# Nanobody contacts around a lysine on a heavy metal transport detoxification protein

A lysine sits at the center of this site on a heavy metal transport detoxification protein from Cyanobacteriota. It projects from a strand, offering a nanobody a hydrocarbon stem, a charged tip and backbone hydrogen bonds, with an acidic helix and a short loop nearby. All the complexes here are computer models, and the binding outcomes are predicted from them rather than measured.

Target sequence: MAIQLKVPSIVCDGCADTITKAITELDSGAKVKVNVETKEVSTETSASESAVREAITAKGHTVE

Starting nanobody: QVQLQESGGGLVQAGGSLRLSCTYSGQTSSIYAVGWFRQAPGKERETVATIYFFNGRTQYADAVKGRFTISRDNAKDTVYLEMNSLKPEDTAVYYCASDSFYSYYGEYDNWGQGTQVTVSS

In silico complex, binder last:
């Protein structure tokens, strides 16, 4: 399942690490791309989009 | 690490067509996107087209929309750039490059050596 989300609160590598970890904790087999410049998060995961959104927002990030 | 090799460049008349190939190898499961780039003498390198492996989406520079098509053949580990209605302005060295899931700044970290495309009037 391919999910792409805009996360405007991303500002640095630390944000990218936090978001990547949140998604891989949810699904250890997930592949995660975070683009700090465009604020986009892309993932191949078995998790639902709603679960991915919740994992990101639980870390204090805003998802559009 | 991912290795990339371009082929298919050459000399073609204006209005003609050419297909470039980018064969990728190595840790190919880490590829997030493959892009085609070009650089003419004395100009900055520019993005031409991108294909995102995770969802199959493509993007094109305005100058090539409707004339160029990027595609992927997963069975052959190859990304193509089909170039139609070529113009002298398309003359450049064309590079393919990959962006990986491990990079955060949209940085293409693996590059081919380039292939020359020359469009004569």
């Amino acid at each position: 399942m391919a999910i792409q989300l805009k996360v405007p609160s991303i500002v640095c590598d630390g944000c990218a690490d936090t978001i990547t970890k949140a998604i891989t904790e949810l699904d250890s087999g997930a592949k995660v791309k975070v683009n700090v410049e465009t604020k986009e998060v892309s993932t191949e995961t078995s998790a639902s989009e709603s679960a991915v959104r919740e994992a990101i927002t639980a870390k204090g990030h805003t998802v559009e | 690490q991912v290795q990339l090799q371009e082929s298919g460049g050459g000399l073609v008349q204006a209005g003609g067509s050419l297909r470039l190939s980018c064969t990728y190898s190595g840790q190919t499961s880490s590829i997030y996107a493959v892009g085609w780039f070009r650089q003419a003498p004395g100009k900055e390198r520019e993005t031409v087209a991108t294909i995102y492996f995770f969802n199959g989406r493509t993007q094109y520079a305005d100058a090539v929309k409707g004339r160029f098509t990027i595609s992927r053949d997963n069975a052959k580990d190859t990304v193509y750039l089909e170039m139609n209605s070529l113009k002298p302005e398309d003359t450049a060295v064309y590079y393919c490059a990959s962006d990986s899931f491990y990079s955060y700044y949209g940085e293409y970290d693996n590059w081919g050596q380039g292939t020359q495309v020359t469009v004569s009037s």

Numbering runs sequentially along each chain, without an antibody scheme, and every change is in the binder. The central lysine is the target's Lys33. The starting nanobody meets it with CDR1 and CDR3, while CDR2 covers neighboring strands and the CDR3 tip reaches the helix.

## The Lys33 strand and the adjoining helix

S29G with Y32V, both in CDR1, gives a poorer predicted binder than the start. Originally, binder Ser29 has a backbone hydrogen bond with target Lys31, and binder Tyr32 lies against target Lys33 and Ser42, hydrogen bonding to the serine. The variant cannot be placed reliably on the target. Valine may be too short to cover this patch, and glycine may loosen the loop.

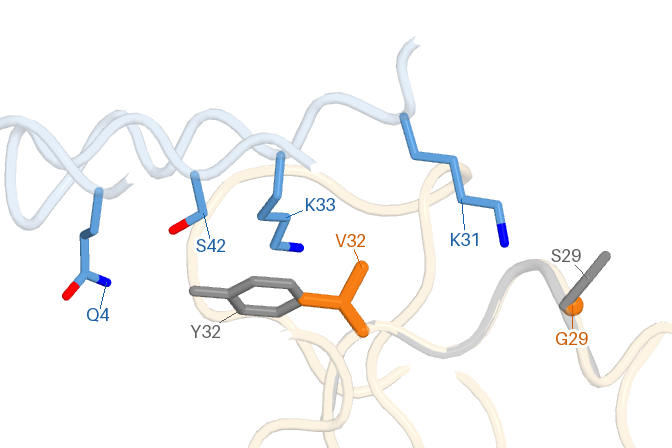
Y32V and S29G laid onto the earlier pose, with old side chains gray, new ones orange, and target residues including Lys31, Lys33 and Ser42 blue. Each close-up shows one of several predicted models, with close polar atoms joined by dashes; some don't hold up in repeat predictions, and the text doesn't count them.

In CDR3, F101N with Y104F is predicted to weaken binding. Binder Phe101 rests along target Lys31, Val32 and Lys33. Binder Tyr104 nestles among target Asp13, Ala16, Asp17, Val34 and Val36, hydrogen bonding to Asp17 and pairing its backbone with that of Val36. No dependable pose emerges, but losing either the ring at 101 or the hydroxyl at 104 could be costly.

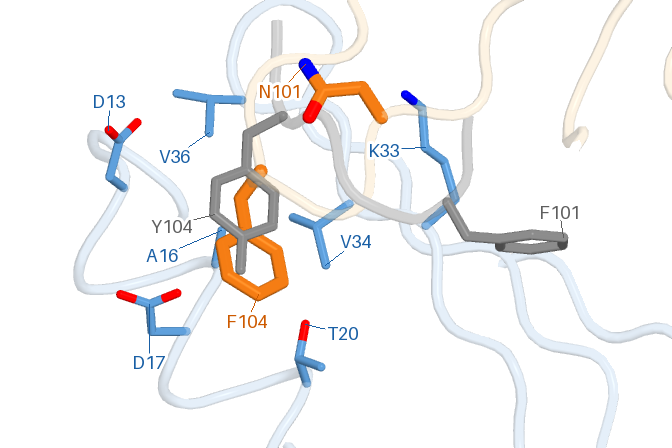
Y104F and F101N laid onto the earlier pose, near target Asp13, Asp17, Lys33 and Val36.

F101V with Y104M is also predicted to bind worse than the start. Both side chains are hydrophobic, yet the model finds no convincing arrangement for the complex. Greasiness alone may not replace a flat ring along the target strand or against the helix, although the pair cannot show which position suffers more.

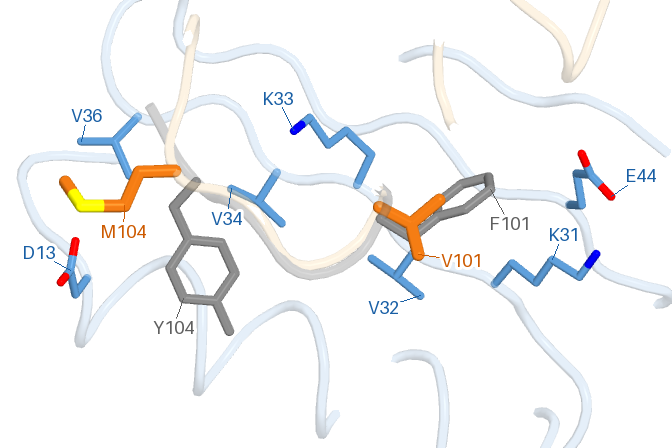
Y104M and F101V laid onto the earlier pose, beside target Asp13, Lys31, Lys33 and Val36.

## CDR2 and the polar contacts of CDR3

The variant carrying R57I and D99N is less likely to bind, by the model. Binder Arg57 in CDR2 only grazes target Gln4, whereas binder Asp99 in CDR3 forms a salt bridge with target Lys33. Both charges disappear together, and the resulting pose is too uncertain to blame either change.

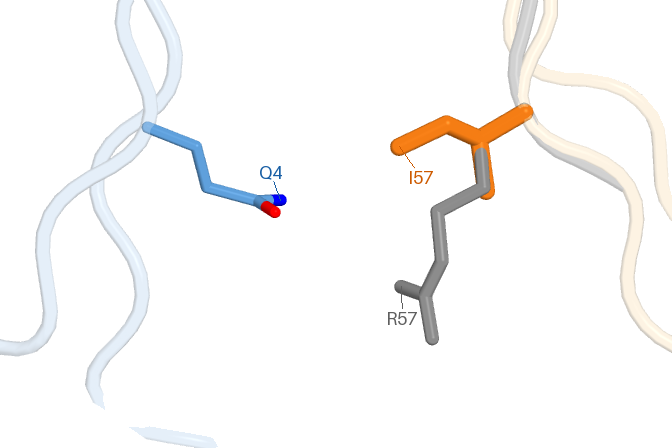
R57I laid onto the earlier pose, next to target Gln4.

Combining N55I with S103Y is predicted to be harmful. Binder Asn55 has only a glancing contact with target Ala2, but binder Ser103 hydrogen bonds with target Lys33 through both backbone and side chain. The variant has no trustworthy pose. One possibility is that tyrosine is too bulky where CDR3 runs so close to the strand.

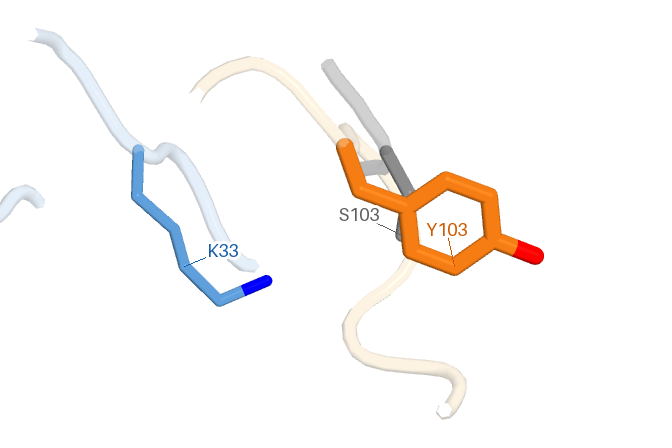
S103Y beside target Lys33.

F54L with Y105F makes a poorer predicted binder, so the start remains the best design so far. Binder Phe54 spans target Ala2, Gln4, Ser42 and Glu44. Binder Tyr105 touches target Asp13, Val36 and Glu37 and hydrogen bonds to Asp13. The new contacts are unresolved, but leucine probably covers less of the strands, and phenylalanine has no hydroxyl to offer the aspartate.

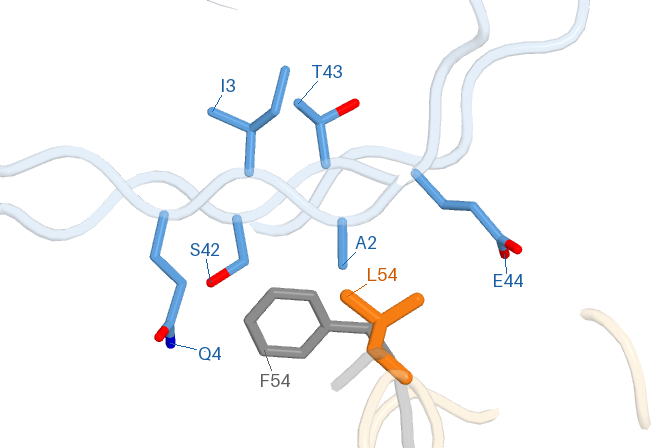
F54L among target Ala2, Gln4, Ser42 and Glu44.

## The acidic patch and the strand face

Y105R with G106S is predicted to strengthen binding and becomes the best design so far. Binder Arg105 forms a salt bridge with target Asp13, where tyrosine offers a neutral hydrogen bond. It also stays against target Glu37 and gains a backbone hydrogen bond with Lys33. Binder Ser106 hydrogen bonds to target Asn35, which glycine scarcely reaches. A positive charge suits this acidic patch, and a small hydroxyl suits the amide, so either change could contribute.

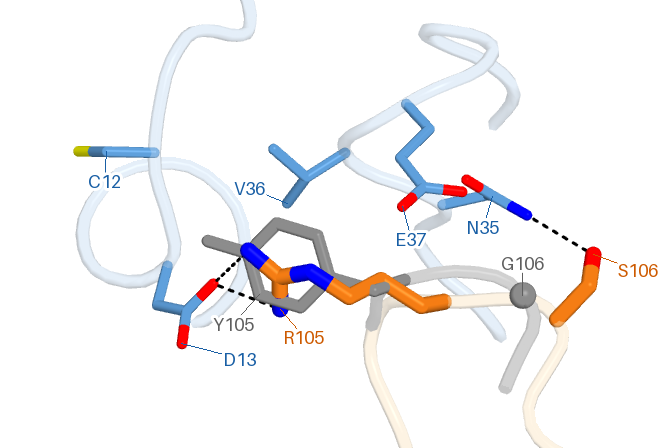
Y105R and G106S near target Asp13, Asn35, Val36 and Glu37.

Adding Y32F and F101Y yields a better predicted binder, and both changes are carried forward. Binder Phe32 still lies against target Lys33 and Ser42, though the hydrogen bond to Ser42 is gone. Binder Tyr101 covers target Lys31 through Lys33 just as phenylalanine does. These contacts do not explain the gain, but they suggest that the hydroxyl at binder position 32 is dispensable.

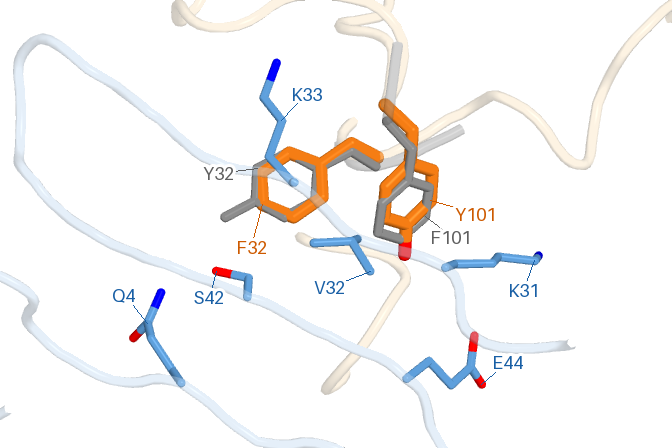
F101Y and Y32F around target Lys31, Val32, Lys33 and Ser42.

S29D with Y108F is predicted to be harmless, leaving binding about the same, and is not kept. Binder Asp29 merely brushes target Lys31, without the backbone hydrogen bond that serine makes. Binder position 108 has no consistent contact with either ring. Placing an acid near a lysine does not guarantee a salt bridge.

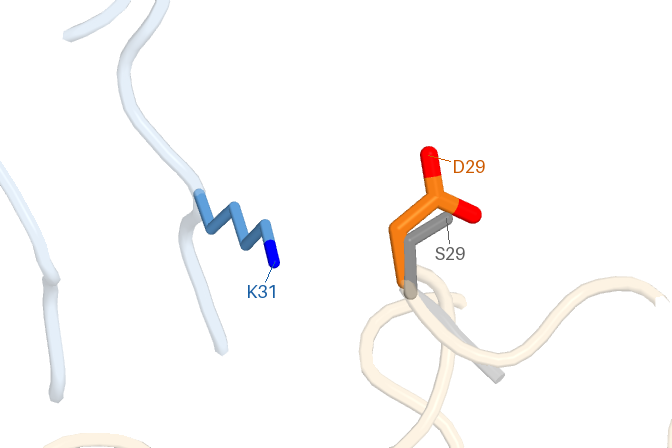
S29D next to target Lys31.

## The CDR3 tip

Y104P with R105Y is predicted to bind far worse than the best design so far. The variant has no reliable placement. Proline lacks both the ring that binder Tyr104 sets against the target helix and a backbone NH, so it may also disrupt the pairing with target Val36. Returning binder position 105 to tyrosine removes the charge facing target Asp13.

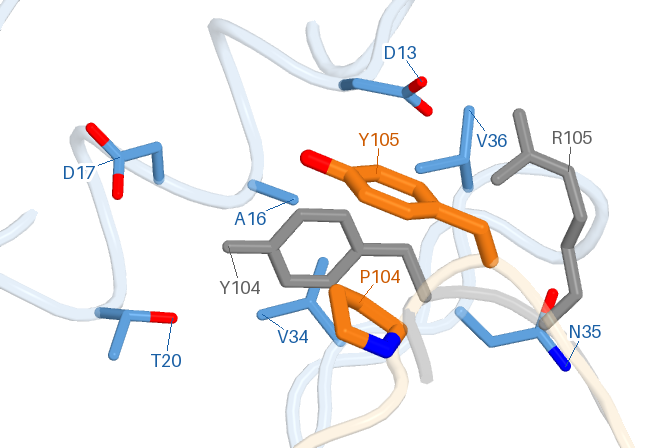
Y104P and R105Y near target Asp13, Ala16, Asp17 and Val36.

With S103P and Y104S, the nanobody is much less likely to bind, by the model. Beforehand, binder Ser103 holds target Lys33 through a backbone hydrogen bond while binder Tyr104 covers the helix. Afterward, the model cannot settle on a pose. Proline plausibly distorts the loop, and serine would leave most of the tyrosine's space empty.

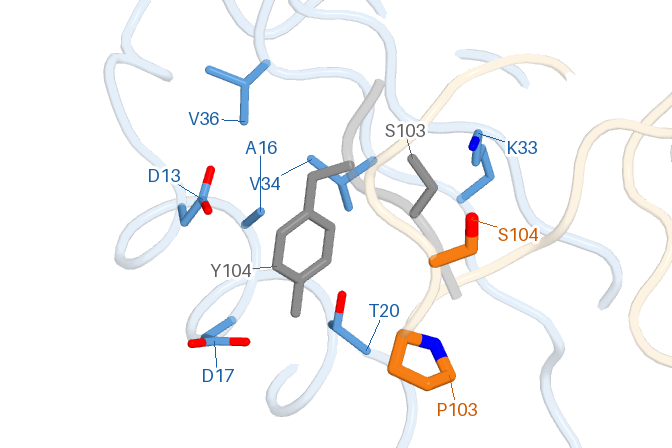
Y104S and S103P laid onto the earlier pose, beside target Asp13, Asp17, Lys33 and Val36.

S103D with R105H is a much poorer predicted binder. Binder Asp103 and His105 both retain their backbone hydrogen bonds with target Lys33. The histidine also hydrogen bonds to target Asp13 and Glu37, but the salt bridge is lost. A mostly neutral histidine may be a weak substitute for arginine here, and the aspartate brings negative charge toward an already acidic region.

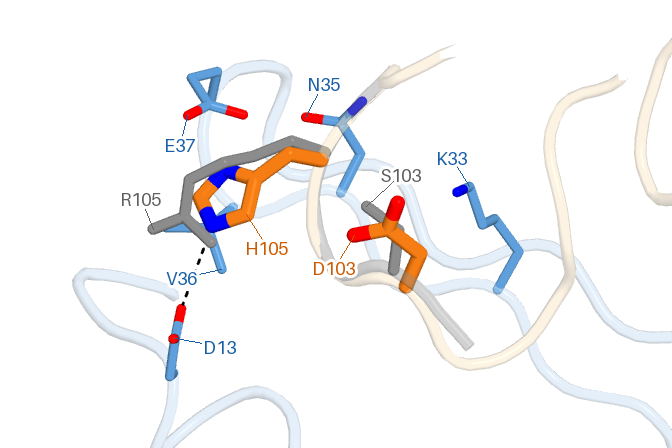
R105H and S103D near target Asp13, Lys33 and Glu37.

## Around Lys31, Lys33 and Asp13

S29D paired with D99N is predicted to bind better, making this the best design so far. Binder Asp29 keeps the backbone hydrogen bond with target Lys31, while binder Asn99 trades the salt bridge to target Lys33 for a hydrogen bond. Elsewhere, binder Tyr104 regains contact with target Val34, and binder Ser106 adds side-chain and backbone hydrogen bonds to target Glu37.

CDR3 may therefore be seating more snugly. Both changes appear in earlier variants that bring no predicted gain, so their value seems to depend on the accompanying sequence, and neither earns the credit alone.

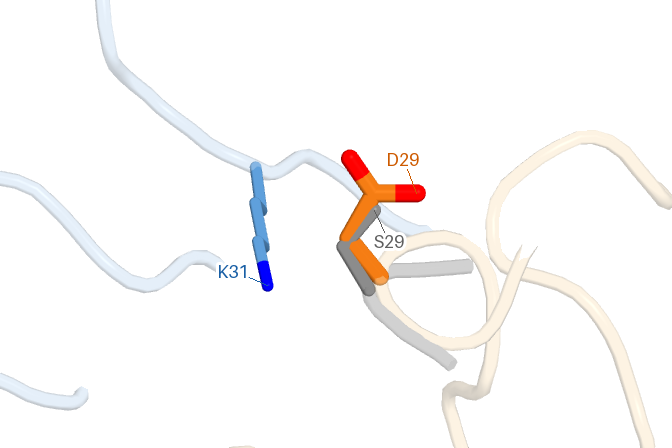
S29D beside target Lys31.

F32W with R105K is predicted to weaken binding. Binder Trp32 touches target Lys33 and Ser42 as phenylalanine does, gaining no new partner from its extra bulk. Binder Lys105 keeps the backbone bond with target Lys33 and the contact with Glu37, but loses the salt bridge to Asp13. Arginine's reach and broad guanidinium group may matter beyond its charge, although tryptophan could share the blame.

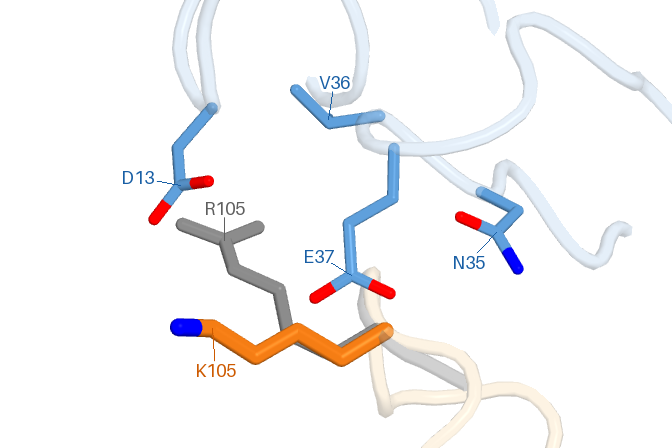
R105K near target Asp13, Asn35, Val36 and Glu37.

N99D together with Y104N is predicted to be harmful. Binder Asp99 restores the salt bridge with target Lys33. Binder Asn104 keeps the backbone pairing with target Val36, touches Ala16 and hydrogen bonds to Asp13, but gives up the Asp17 bond and most of the tyrosine's packing. Binder Arg105 picks up contact with target Val36, while binder Ser106 loses its bonds to target Glu37. The losses apparently outweigh the recovered charge pair.

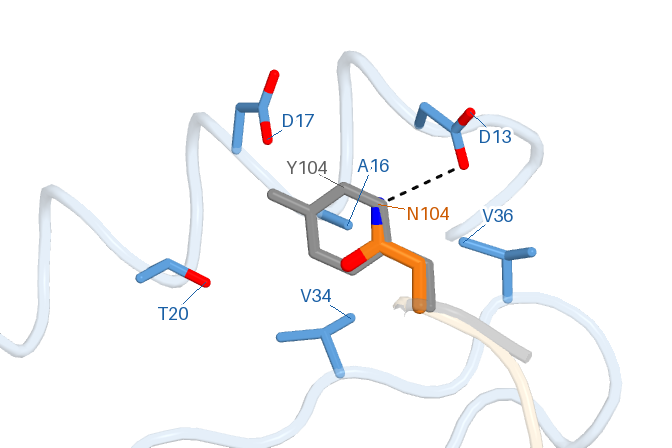
Y104N among target Asp13, Ala16, Asp17, Val34 and Val36.

N55I with S103Y, now made on the best design so far, is predicted to weaken binding sharply. Binder Asn55 is still marginal at target Ala2, and binder Ser103 still has its backbone bond with target Lys33. Once they are replaced, the pose is again uncertain. Crowding at 103 is plausible, but an exposed isoleucine at 55 cannot be ruled out as a cause.

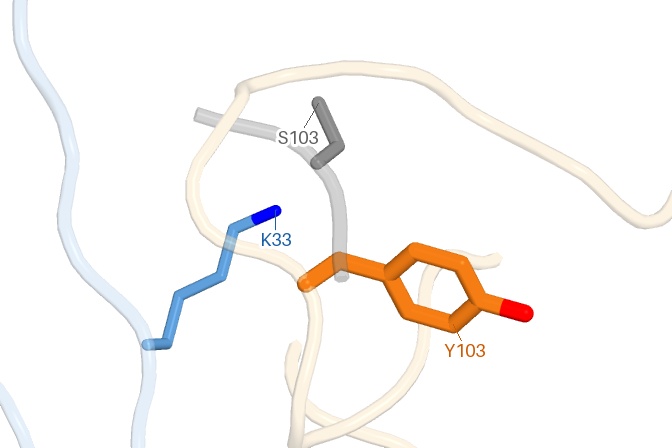
S103Y next to target Lys33.

S103W with R105K is far less likely to bind, by the model. Binder Trp103 preserves the backbone bond with target Lys33. Binder Lys105 only leans on target Glu37, losing both the Asp13 salt bridge and its own backbone bond with Lys33. The drop is larger than when R105K accompanies F32W, which suggests that a big ring at 103 disturbs the neighboring loop.

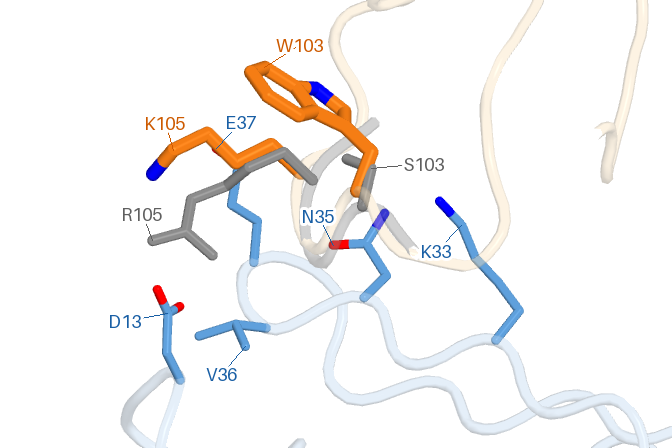
R105K and S103W near target Asp13, Lys33 and Glu37.

## What the whole site favors

The overall best design carries S29D, Y32F, D99N, F101Y, Y105R and G106S. It is a far better predicted binder than the start, and its interface is modeled with confidence.

Final nanobody: QVQLQESGGGLVQAGGSLRLSCTYSGQTDSIFAVGWFRQAPGKERETVATIYFFNGRTQYADAVKGRFTISRDNAKDTVYLEMNSLKPEDTAVYYCASNSYYSYRSEYDNWGQGTQVTVSS

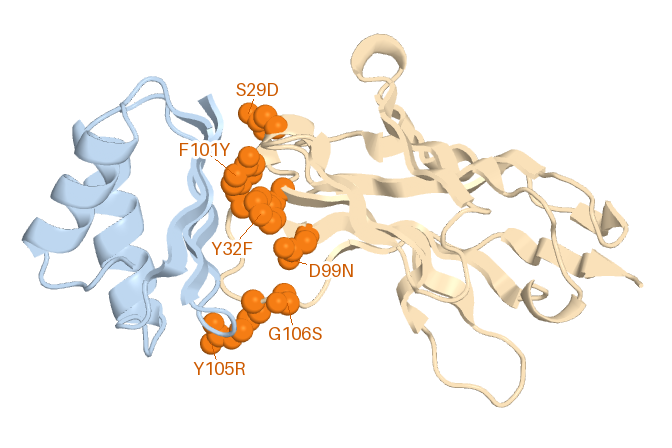
The whole final complex, with the target pale blue, the binder pale orange and side chains that differ from the start shown as orange spheres.

Because the changes come in pairs, preferences at single positions are inferences. Across the target's strands, the predictions favor aromatic cover from the binder: Phe32 and Tyr101 around target Lys33, and Phe54 over target Ala2, Gln4 and Ser42. Backbone hydrogen bonds tie binder positions 100, 103 and 105 to that lysine, and position 29 to target Lys31. The lysine does not appear to need a salt bridge, since neutral Asn99 serves in a binder that also carries Asp29.

On the acidic side, the predictions favor binder Tyr104 between the target helix and Val36, binder Arg105 reaching target Asp13, and binder Ser106 bonding to target Asn35 and Glu37, with a small serine kept at 103. They disfavor variants that remove the rings at binder positions 32, 54 or 101, replace Tyr104, or exchange Arg105, even for lysine. They also argue against proline in the CDR3 tip and against a bulky or acidic side chain at 103.